# A nanobody against a PqqD family protein

The surface this nanobody covers is a largely hydrophobic patch of strands and neighbouring loops on a PqqD family protein from Hyphomicrobiaceae. All structures and binding effects here come from computation rather than measurement.

Target sequence: MLHRTVPRQAFGFFTEEMDGESVLFRLGRPKAIHLNETAALIWKLSDGTRSVQDLIDFLKAEYPDAQSDVEVDVERAVADLMRVGALLSTEAKSATP

Starting nanobody: QVQLQESGGGLVQAGGSLRLSCTYSGQTDGIKVMGWFRQAPGKERETVATIILSSGSTQYADAVKGRFTISRDNAKDTVYLEMNSLKPEDTAVYYCASAALRPGLKPEYNWGQGTQVTVSS

Numbering is sequential along each chain, with no antibody scheme. Edits are always in the nanobody, and each design is made from and compared with the template, meaning the best design so far.

Initially, the nanobody's CDR2 and framework residues T47 and A61 cover target F11 and F14. CDR1 reaches target E16, F14 and F25, framework F37 meets target L27, and CDR3 spreads from target E16 to H34.

## Along CDR3

The first design combines P103→V and P107→Y, and it ranks worse. In the template, P103 only grazes target M18, while P107 rests against target A32. The variant has no reliable pose. Losing two prolines may loosen the loop, or tyrosine may be too bulky, but the effects cannot be separated.

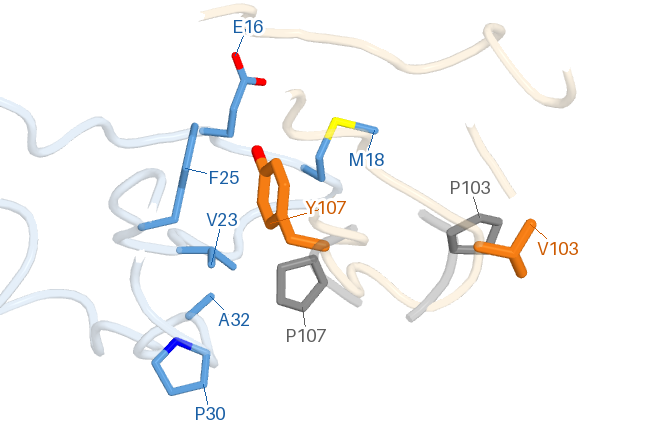
P107→Y and P103→V with target E16, M18, V23, F25, P30 and A32; close-ups show old side chains in gray, new ones in orange and target residues in blue. Here and below, any dashes link polar atoms that lie close in one sampled model; the text follows the consensus of the predictions, so the two can differ.

S98→A leaves the ranking about where it was. Serine and alanine both just brush target L27, so the hydroxyl appears to contribute little.

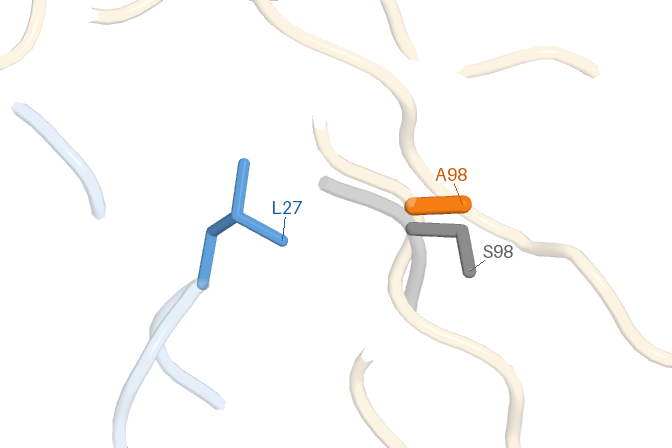
S98→A beside target L27.

With L105→F, predicted binding is essentially unchanged. The leucine lies against target M18, V23 and H34, but the variant's pose is too uncertain to say whether the ring does likewise.

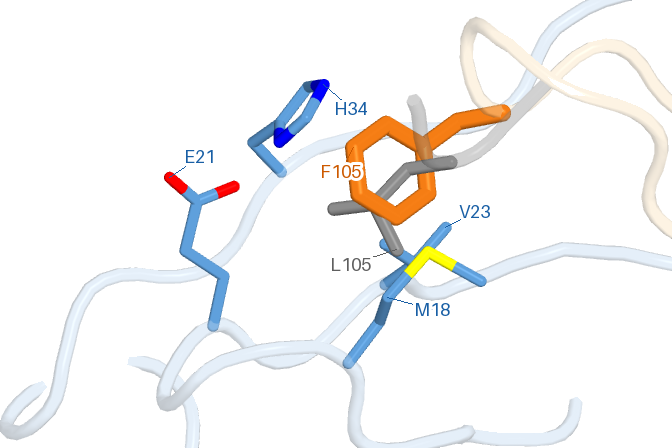
L105→F with target M18, E21, V23 and H34.

## CDR2 and the flanking loops

Q59→F is predicted to bind worse. Glutamine lies along target F11 and F14 and hydrogen-bonds to the backbone of target G12. A phenyl ring might seem suited to those aromatic neighbours, but it cannot make that bond. This is a plausible cause, though the variant lacks a dependable pose.

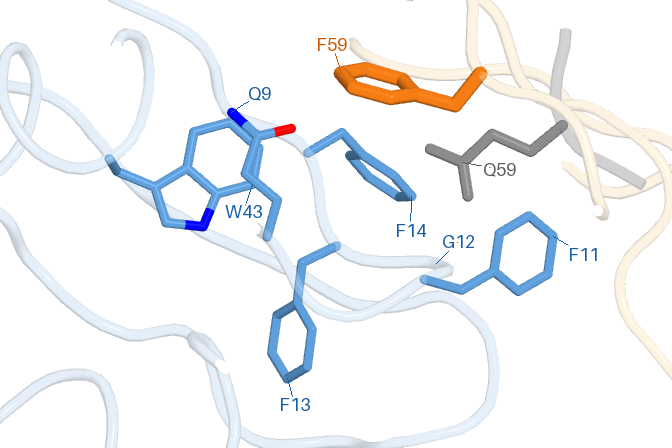
Q59→F with target Q9, F11, G12, F13, F14 and W43.

Together, A100→S and L105→G rank level with the template. CDR3 position 100 makes no lasting target contact as either residue. Glycine at 105 gives up the contacts with target M18, V23 and H34 and only skims target A32, suggesting that the leucine side chain is dispensable.

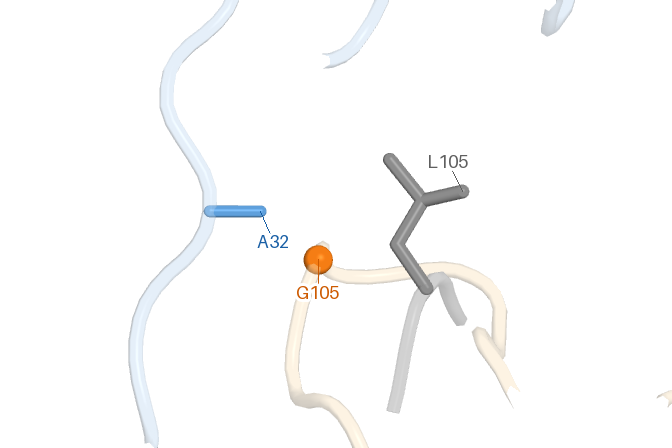
L105→G near target A32, with the old binder superposed on the new pose.

M34→V, in CDR1, brings neither a predicted gain nor a loss. Methionine's faint contact with target L27 disappears with the shorter valine, apparently at no cost.

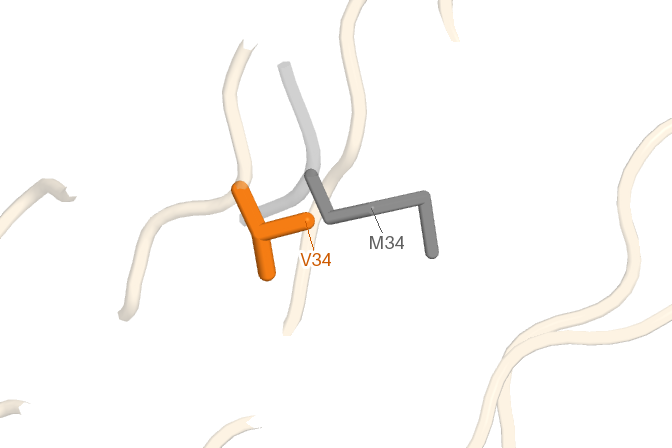
M34→V, with no target residue close enough to draw.

L105→I also ranks about the same. Isoleucine keeps no consistent hold on the target, so leucine's contacts again look more important than the ranking suggests they are.

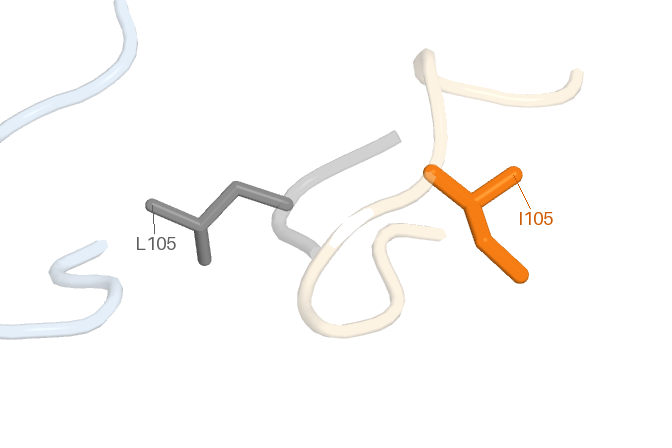
L105→I, with the old binder superposed on the new pose and no target residue in range.

I52→D makes little difference to the ranking. This CDR2 isoleucine sits against target F14, whereas aspartate finds no stable partner. Trading a hydrophobic contact for a charge might be expected to hurt, and the contacts do not explain why it is tolerated.

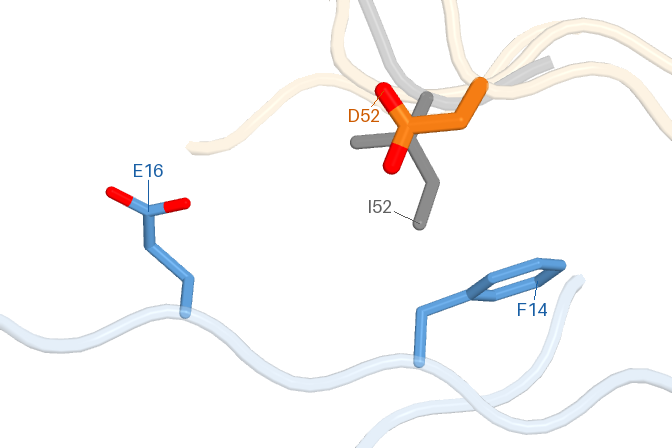
I52→D with target F14 and E16.

Q59→W is a predicted loss. No trustworthy pose replaces glutamine's contacts with target F11, G12 and F14. Both aromatic replacements rank lower, which suggests that this site prefers a slim side chain with an amide able to reach the target backbone.

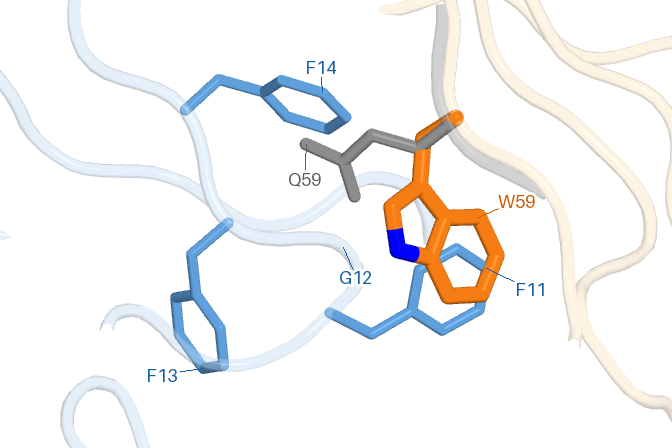
Q59→W with target F11, G12, F13 and F14, the variant superposed on the earlier pose.

## CDR1 and CDR3 around target F25

The pair G35→R and L101→I is inferior by the score. G35 in CDR1 lies at the fringe of target L27, and L101 in CDR3 contacts target E16, M18 and F25. Arginine could crowd a spot that held no side chain, or isoleucine's branching could spoil the fit. With an uncertain pose and no single edits to compare, neither can be blamed alone.

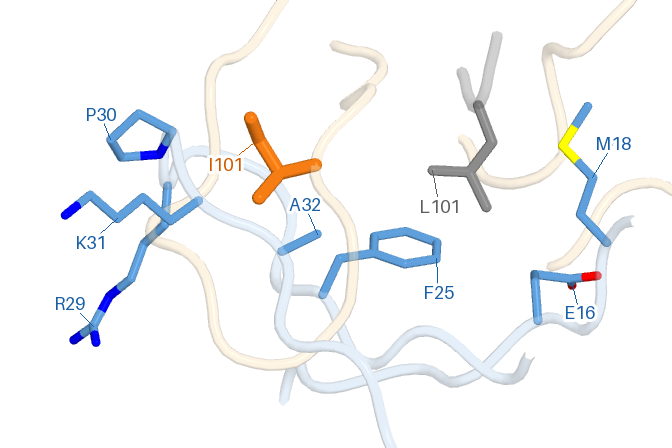
L101→I with target E16, M18, F25, R29, P30, K31 and A32, the variant superposed on the earlier pose.

V33→P ranks on a par with the template. The CDR1 valine touches target F14 and F25. Proline is also small and nonpolar, but its placement is too doubtful to tell whether it keeps those contacts. The starting nanobody remains the template.

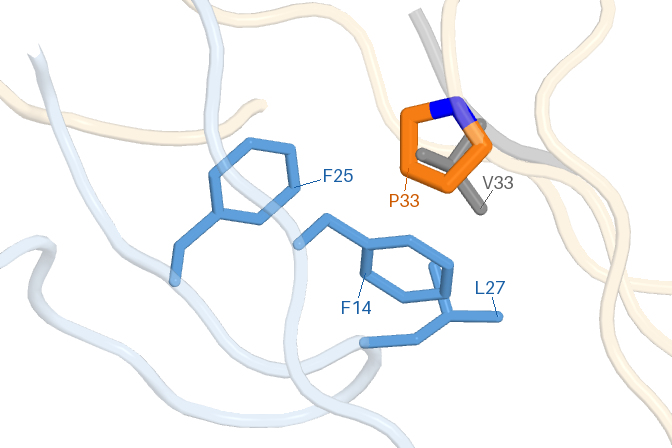
V33→P with target F14, F25 and L27.

P107→L with Y109→N is predicted to bind far better, and both edits enter the template. Where proline met only target A32, leucine nestles against target F25, R29, K31 and A32, and its backbone hydrogen-bonds to that of target P30. Proline has no backbone NH to donate, so replacing it may let CDR3 pair with this loop.

At 109, tyrosine lay against target L27 and R29 and bonded to the R29 backbone. The smaller asparagine sits against target G28 and hydrogen-bonds to the backbones of both G28 and R29.

The changes spread further. Nanobody L105 now touches target A32 and pairs with its backbone, and nanobody S54 hydrogen-bonds to target E16. Meanwhile, nanobody A99 leaves target F25 and L105 leaves target M18. The extra backbone bonding is a likely source of the gain, but the credit belongs to the two edits jointly.

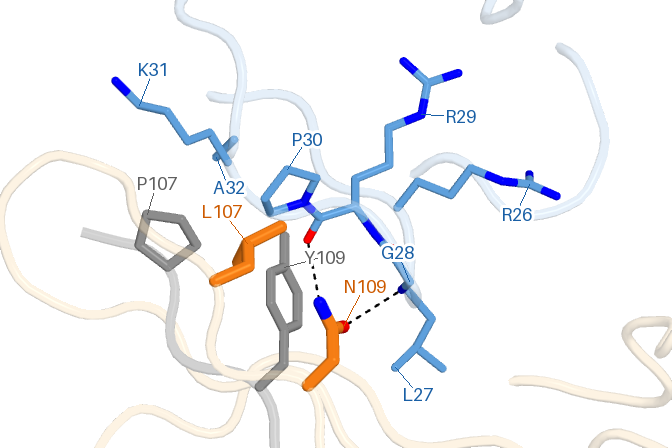
Y109→N and P107→L with target R26, L27, G28, R29, P30, K31 and A32.

Combining L105→G and L107→V produces no clear change in rank, so both leucines stay. Glycine loses the side-chain contacts with target V23 and A32 but keeps the backbone bond to A32. Valine lets go of target F25 and R29, lies against P30, K31 and A32, and keeps the backbone bond to P30.

Elsewhere, nanobody A99 and L101 pick up target F25 and E16 respectively, while nanobody V33 loses target L27 and S54 loses its bond to target E16. Those shifts may cancel, but the result fits the idea that backbone pairing matters more here than side-chain size.

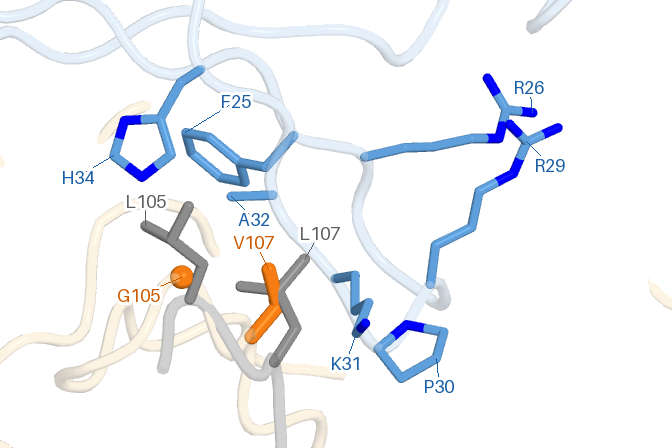
L107→V and L105→G with target F25, R26, R29, P30, K31, A32 and H34.

## The target's phenylalanines and the CDR3 tip

I52→L ranks higher and is carried forward. Isoleucine touched target F14, while leucine reaches both F14 and F25. Nanobody K32 also gains a salt bridge with target E16, and Q59 settles against target G12. Moving the branch one carbon outward may improve the fit between the rings. Since aspartate was neutral on the earlier template, this looks like an opportunity for added contact rather than a strict need for a hydrophobic residue.

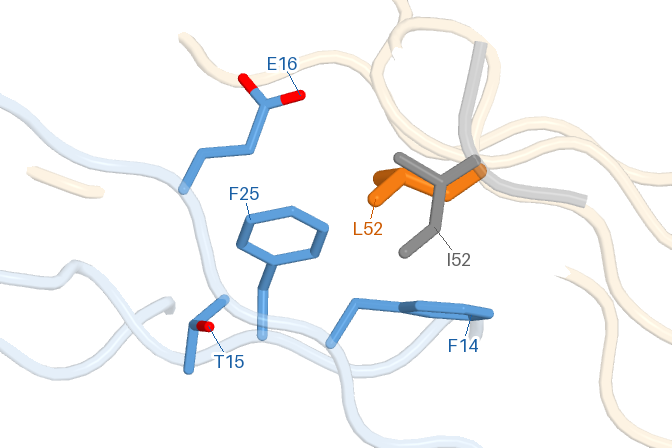
I52→L with target F14, T15, E16 and F25.

T50→V gives a predicted gain and joins the template. Both CDR2 residues lie against target F14, so the contacts alone do not explain it. Valine has nearly the same shape, with a methyl in place of the hydroxyl, which probably suits an aromatic face better.

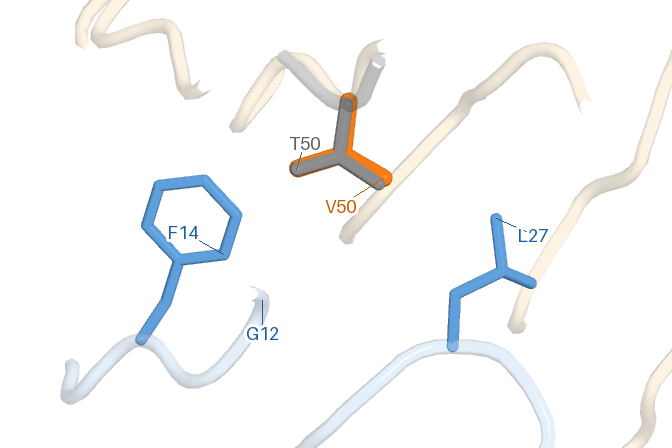
T50→V with target G12, F14 and L27.

G104→A ranks much like the template and is not kept. Either residue makes only glancing contact with target K31 from the CDR3 tip. Nanobody L52 gains a contact with target E16, without evident benefit.

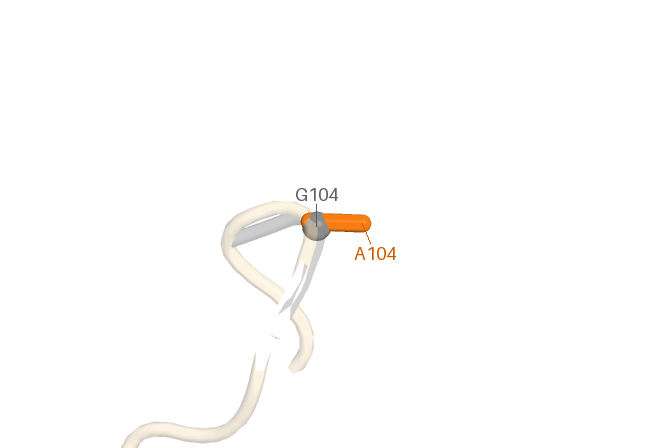
G104→A, with no target residue close enough to draw.

## What this target wants from a binder

The best design carries T50→V, I52→L, P107→L and Y109→N. It ranks far better than the start, and its interface is confidently predicted.

Its sequence: QVQLQESGGGLVQAGGSLRLSCTYSGQTDGIKVMGWFRQAPGKERETVAVILLSSGSTQYADAVKGRFTISRDNAKDTVYLEMNSLKPEDTAVYYCASAALRPGLKLENNWGQGTQVTVSS

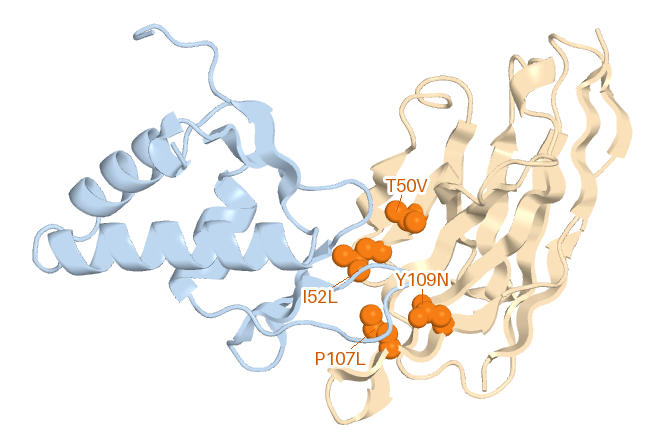
The whole final complex, with the target in pale blue, the nanobody in pale orange and side chains that differ from the start as orange spheres.

The predictions favor aliphatic side chains over target F14 and F25, particularly nanobody V50 and L52, with V33 alongside. Nanobody F37, A97 and A99 cover target L27, T47 and A61 cover target F11, and L101 meets target M18.

Around that core, they favor polar groups that reach the target's backbone. Nanobody Q59 bonds to target G12 and F13, and N109 to target G28 and R29. The main chain at nanobody 105 and 107 pairs with target A32 and P30. Leucine or valine supports that pairing at 107, while the side chain at 105 is forgiving. Nanobody K32 and S54 supply polar partners for target E16, though neither is tested by an edit.

The clearest thing to avoid is an aromatic residue at 59. The pairs P103→V with P107→Y and G35→R with L101→I are also disfavored, while the small changes tried at 34, 98, 100 and 104 offer no predicted benefit.